# A minibinder at the surface of Cmr5

The starting design is a helical minibinder of 80 residues, set against the CRISPR type III-B/RAMP module-associated protein Cmr5 from Campylobacterota.

Target: MSKQIDTYIPLAIKAIEALNIANNDGEVAKQFNGYIASFGASMRQAGLLATVLFYANANSKAEKEREKVVTAIEKIIGCSIINNNRVEKSTRAKVENAAVALKLAIRTYKLV

Starting design: NEEAEEIEAATSYIRDLYEKFAKNPDPAVIAATTPEEFEFLIGMLETILKYANLSPEIQRLARFLIRLLKRLLAAKKAAQ

Structure prediction before any mutation:
């Protein structure tokens, strides 16, 4: 487990609270957990840029919940993922670790 | 550079999906793929086509895959 991932876990919990990803009963939708898993898989399979652009282009209610994955990661790493339609190499590593931390933080909540 | 790496990743993704759904389709894989998963794949391919500077060959594969996946999605929904 990366030291950065451990540092990111408390930040992920704060992001979950700030974005209302968990309800007042400490419950997170099973679908949201699926969005995090799909983000990680798609980032590895299709690349980070395409994945973030797809998640961030939310036009429906369900797509707006996907966008929260991107917003949470940005809160964790403290910067935007994409600048000028590009992802820097140093940012890529932080995003990978933040996505893992977010996935681990979600496990502390009840999935409904 | 980072742009070339992203184009290579997108190209590999498209080729892998072509192998999985078009060249060597497995009925069991298709049956196990949910409508939501088909919609995700279609959305990813449409995003890649919009923003990645793909070769004409890869663009044609992506457009073919989108048509194929939409037909599979429609068939899946009709069976529900």

From the binder's first helix, E2 pairs with target R86, while E6 forms a salt bridge with target R92 and hydrogen bonds to the backbone of target L48 and L49. Further along, Y13 rests against target Q45 and A46. The binder's third helix and the following loop lay F40, M44, T47, I48 and Y51 across a largely hydrophobic patch that includes target A50, L53 and F54.

The structures and binding effects described here are a model's informed guesses, and none has been measured. Each round edits the template, meaning the best design so far, and is compared with it.

## The two contact helices

Round 1, G43W+T47V, is predicted to be strongly deleterious. In the template's third helix, G43 just grazes target F54, and T47 lies against target L53 and F54. The variant cannot be placed reliably. Tryptophan may crowd F54, and valine removes a hydroxyl, but their effects are not separated.

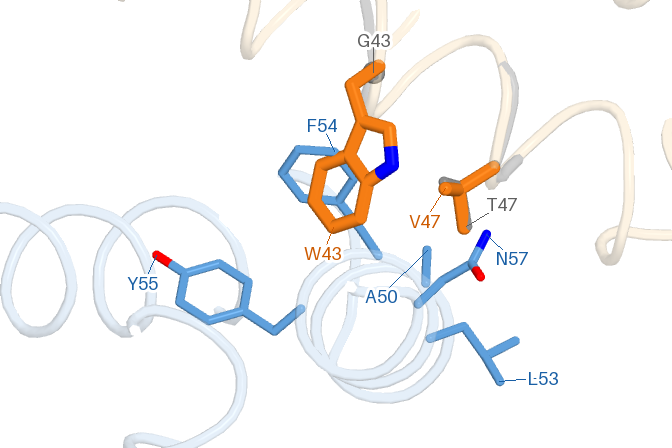
G43W+T47V overlaid on the template's pose near target L53 and F54, with old side chains in gray, new ones in orange and target residues in blue. Each close-up shows one of several predicted models, with close polar atoms joined by dashes; some don't hold up in repeat predictions, and the text doesn't count them.

In round 2, E6Q is expected to reduce affinity, and the binding mode becomes uncertain. Glutamine keeps the reach of glutamate but lacks its charge, so losing the salt bridge to target R92 plausibly matters in this template.

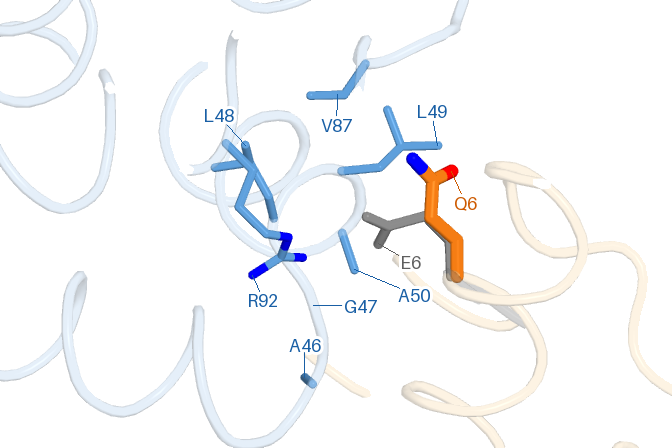
E6Q beside target L48, L49 and R92.

Round 3 combines E2D+E3L+E6V+Y13V, and the design is far less likely to bind, by the model. No dependable arrangement emerges. Binder E3 had no lasting contact, but the other edits shorten the acid paired with target R86, remove the polar group at position 6 and strip the ring from target Q45 and A46. Any could contribute.

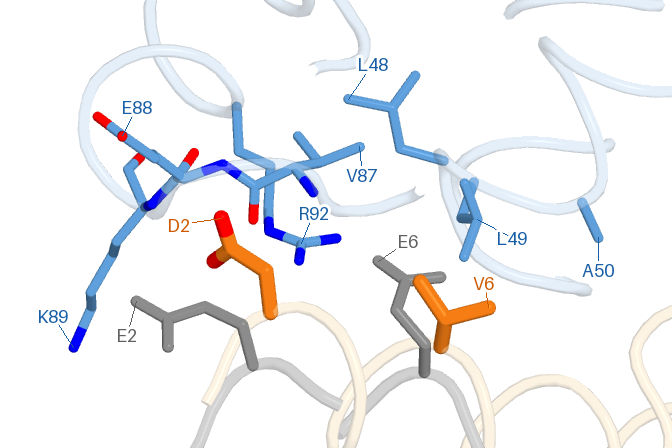
E6V and E2D superimposed on the template's pose, near target L48, L49 and R92.

E5K+G43K, in round 4, is expected to hurt badly, leaving the complex ill defined. Binder E5 had no persistent partner, whereas lysine at 43 brings a long, charged chain toward the ring of target F54.

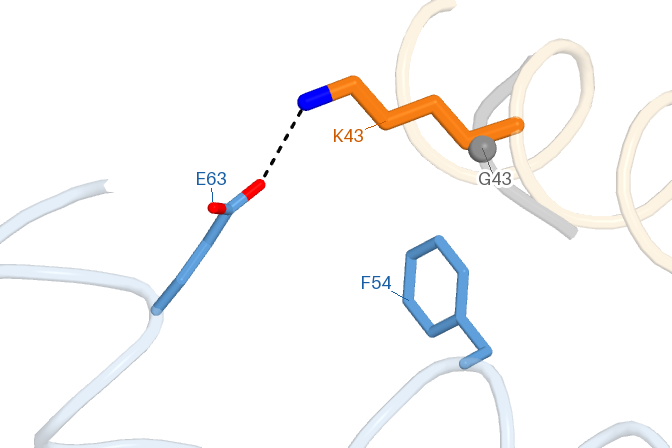
G43K with target F54 and E63.

With Y13F in round 5, the modelled interface deteriorates. The ring still meets target Q45 and A46, while binder E2 trades its salt bridge with target R86 for contact and a backbone hydrogen bond with target K89. The local contacts do not explain why the hydroxyl is preferred.

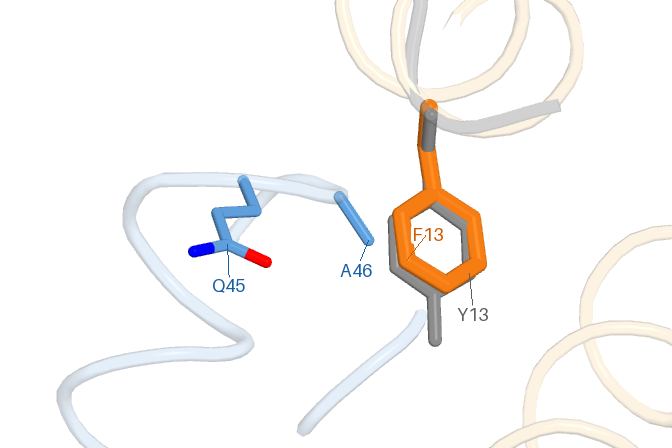
Y13F next to target Q45 and A46.

Round 6 makes G43A alone, which is predicted to be highly deleterious. One added methyl group is enough to leave the model unsure where the binder sits. Glycine probably lets the helix approach target F54 more closely than any side chain would allow, a reading that also fits the tryptophan and lysine variants.

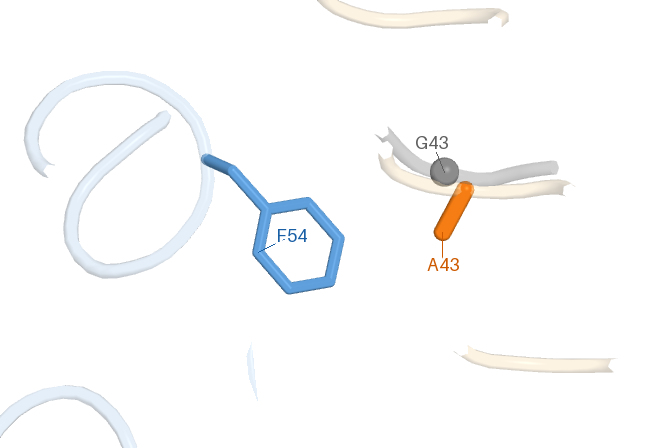
G43A facing target F54.

## Around target G47 and the hydrophobic patch

In round 7, A9K+Y51F is expected to enhance affinity, and it becomes the template. Binder A9 only skimmed target Q45, A46 and G47, whereas the longer lysine lies against G47. Binder Y51 touched target L53, and phenylalanine extends this to L49 and A50, nonpolar neighbours suited to a ring without a hydroxyl. Binder E2 also leaves target R86 for K89. Either edit, or both, may supply the gain.

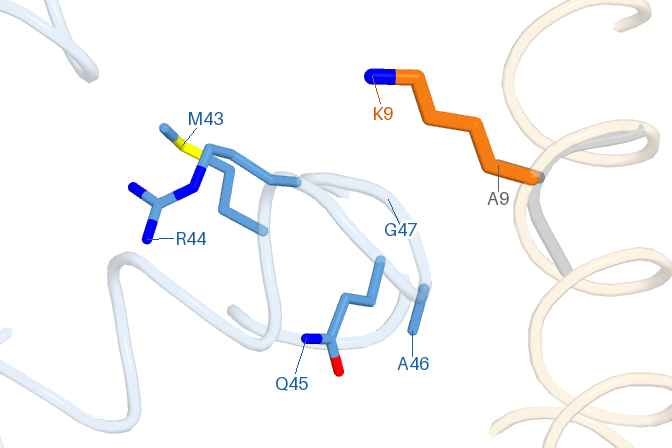
A9K alongside target R44, Q45, A46 and G47.

Round 8, K9R+P56E+L69F+K70R, is expected to hurt. Arginine keeps the contact with target G47 but brings its positive charge near target R92. Repulsion is a reasonable inference, although the other edits, in the fourth helix and without lasting target contact, could affect the fold.

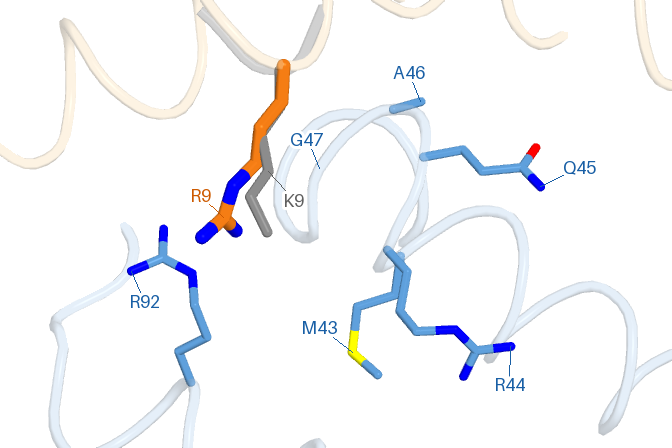
K9R near target G47 and R92.

The predicted interface deteriorates sharply in round 9, with A10G+G43I+I48M+F51A, and no clear docking remains. The edits remove the ring that spans target L49, A50 and L53, alter the side chain over target A50, and put a flexible glycine beside target A46. Isoleucine also fills the apparently tight space at binder position 43.

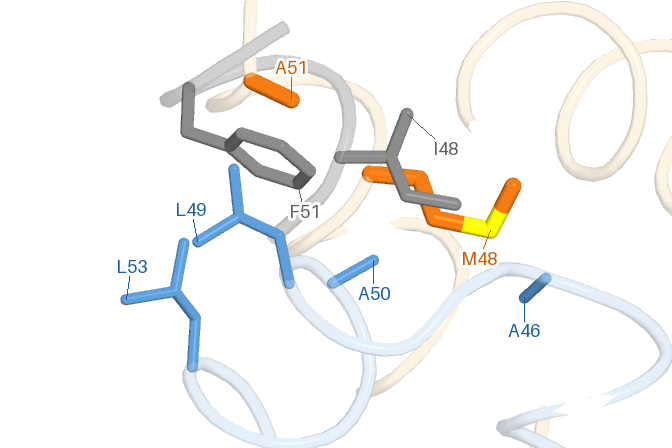
F51A and I48M by target L49, A50 and L53.

E2K+F40I makes the round 10 design much less likely to bind, by the model, with no settled orientation. Binder E2 lay along target V87, E88 and K89, where a lysine might be repelled by K89 and nearby R92. Binder F40 covered target S38, S42, F54 and Y55, a breadth that isoleucine probably cannot match.

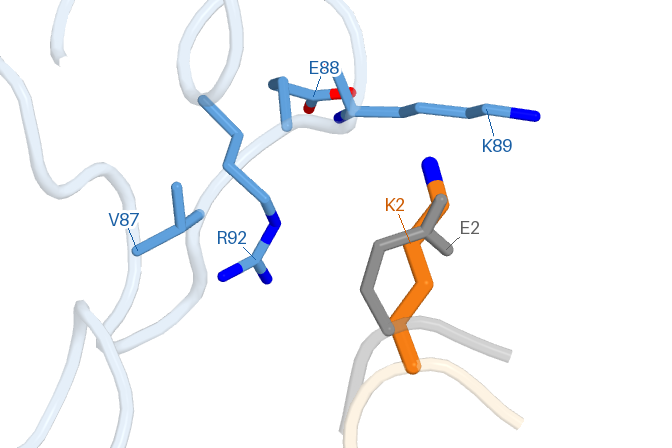
E2K near target V87, E88, K89 and R92.

For round 11, E6V+K9Y+Y13F+F51L is expected to reduce affinity greatly, and the binder's position is unresolved. Valine cannot reproduce the hydrogen bonds or salt bridge of E6, tyrosine adds bulk beside target G47, and leucine offers target L49, A50 and L53 less surface. Y13F was already unfavorable alone.

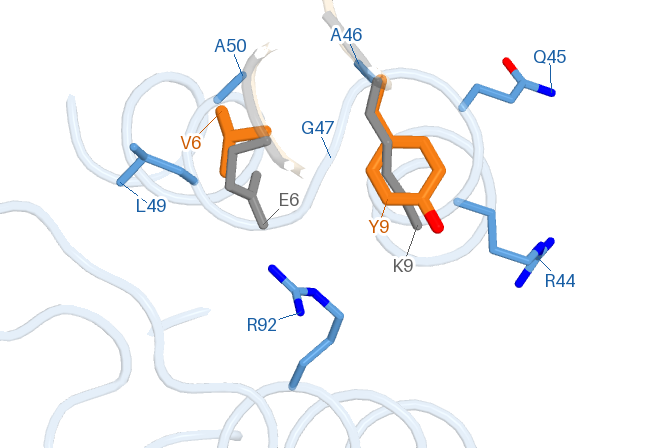
K9Y and E6V laid onto the template's pose, near target G47, L49 and R92.

## The neighbourhood of target R92 and the third helix

Round 12 applies E6Q to the current template, where it is predicted to be strongly deleterious. Glutamine still touches target L49, but the backbone hydrogen bonds to L48 and L49, the contact with G47 and the salt bridge with R92 all disappear. A new hydrogen bond from binder K9 to the backbone of target R44 evidently does not compensate.

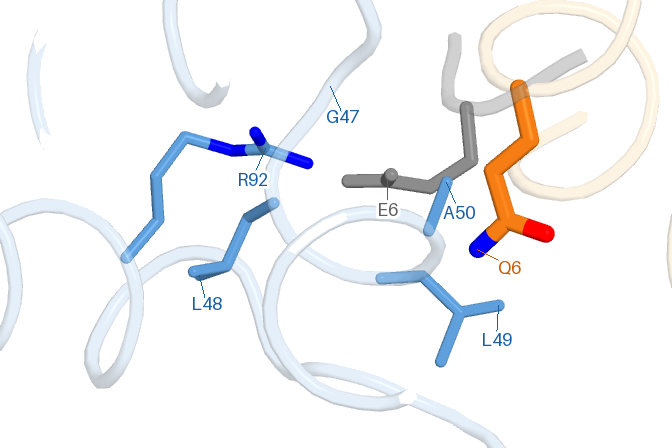
E6Q among target G47, L48, L49 and R92.

In round 13, E5Y improves the modelled interface greatly and is carried forward. The glutamate scarcely reached target R92, whereas tyrosine lies against it. Aromatic rings suit arginine's flat, charged group, which may explain the gain. Binder K9 also bonds to the backbone of target R44, while binder F51 loses touch with target L53.

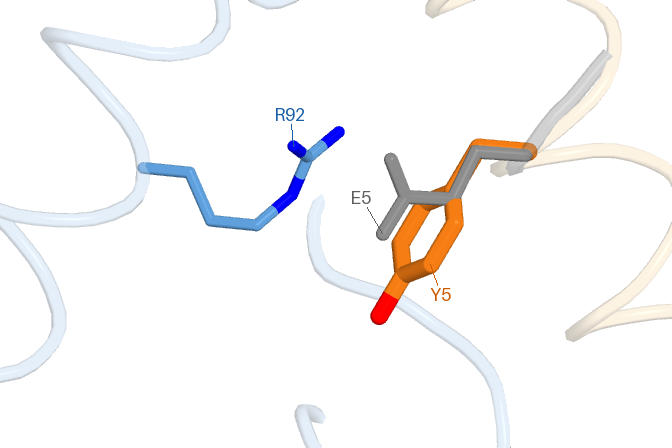
E5Y against target R92.

M44A, in round 14, is expected to hurt severely, and the model finds no trustworthy placement. Methionine fitted against target A50, T51 and F54. Alanine probably leaves a hollow in the middle of this patch.

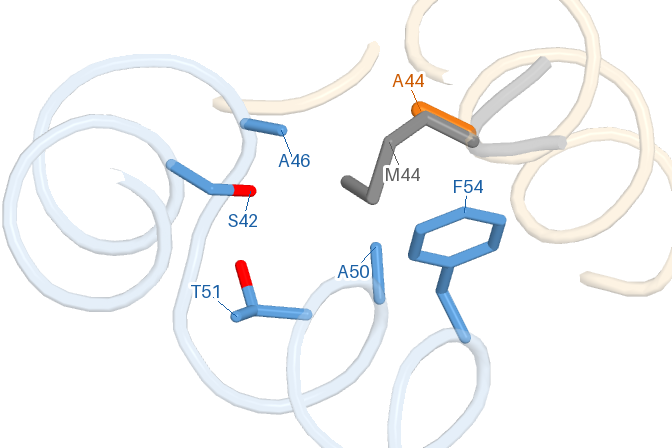
M44A opposite target A50, T51 and F54.

Round 15 brings Y5D+K9M+A10G+F40L, and predicted affinity falls steeply. Aspartate loses the contact with target R92 despite its complementary charge. Methionine touches target A46 and G47 but cannot keep lysine's hydrogen bond to the R44 backbone, while glycine, like alanine, merely brushes A46. Leucine only skims the surface that F40 covered. Added contacts from binder M44 to target S42 and binder F51 to target L53 do not offset the losses.

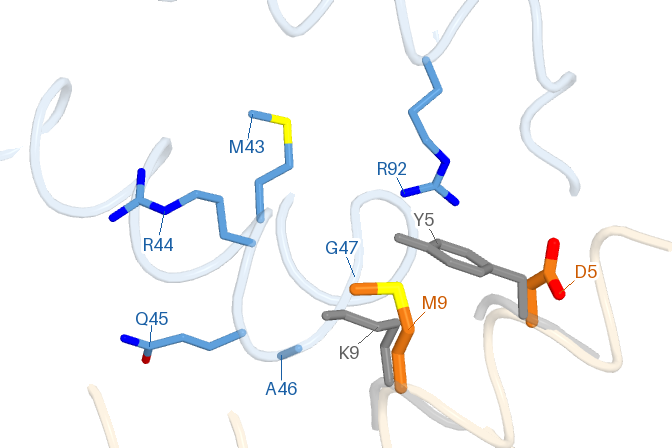
K9M and Y5D with target R44, A46, G47 and R92.

In round 16, E6Q+L41K+N53A+F64E is predicted to be beneficial and becomes the template. Glutamine gives up the salt bridge with target R92, but here it keeps the backbone hydrogen bonds to L48 and L49 and also touches V87. Binder E2 gains contact with target V87, E88 and R92. The other edits make no lasting target contact, though L41K and F64E replace hydrophobic side chains with charged ones and may act through the fold. Since E6Q alone was unfavorable in earlier templates, its tolerance seems to depend on context, and no single edit can be credited.

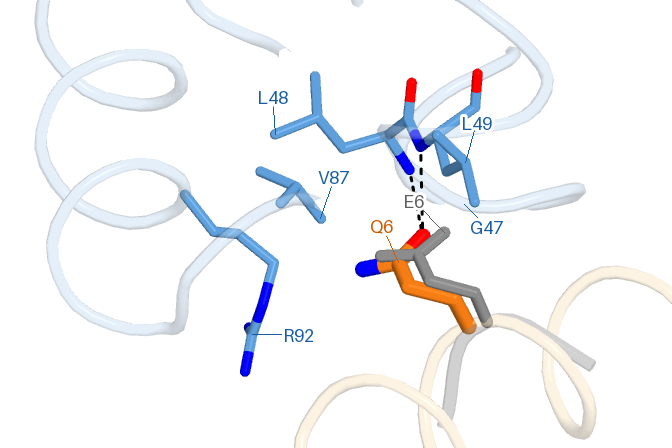
E6Q with target L48, L49, V87 and R92.

## The assembled interface

The round 16 design is the best overall, with a confidently modelled interface and a far better predicted chance of binding than the start. It carries E5Y+E6Q+A9K+L41K+Y51F+N53A+F64E.

Final design: NEEAYQIEKATSYIRDLYEKFAKNPDPAVIAATTPEEFEFKIGMLETILKFAALSPEIQRLARELIRLLKRLLAAKKAAQ

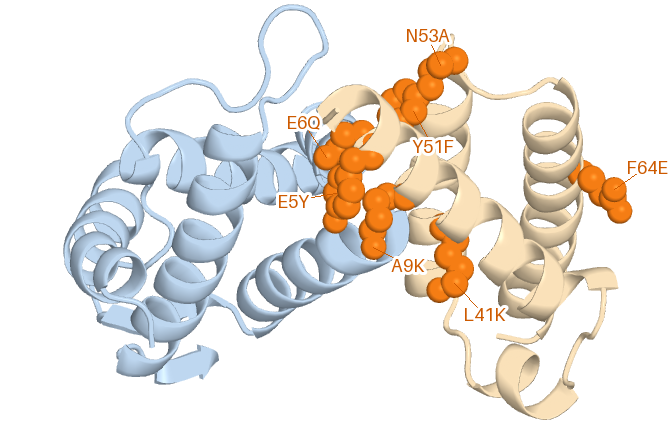
The whole final complex, with the target in pale blue, the binder in pale orange and side chains that differ from the start as orange spheres.

In this complex, binder E2 forms a salt bridge with target R92 and binder E3 with target R86, perhaps making the charge at position 6 dispensable. Binder A10 shares a backbone hydrogen bond with target A46.

On the binder's first helix, the predictions favor tyrosine at 5 against target R92, with an acidic side chain nearby. Position 6 should hydrogen bond to the target's L48 and L49 backbone, using glutamate or, in the final context, glutamine. Lysine at 9 suits target R44 and G47, and tyrosine is preferred to phenylalanine at 13.

Across the hydrophobic patch, they favor phenylalanine at binder positions 40 and 51, methionine at 44 and glycine at 43, with T47 and I48 retained alongside. The clearest things to avoid are a side chain at 43, a truncation at 44 and removal of the charge at 6 on its own. Smaller residues at 40 or 51 and added positive charge near target R92 also look unfavorable, though that evidence comes only from combined edits.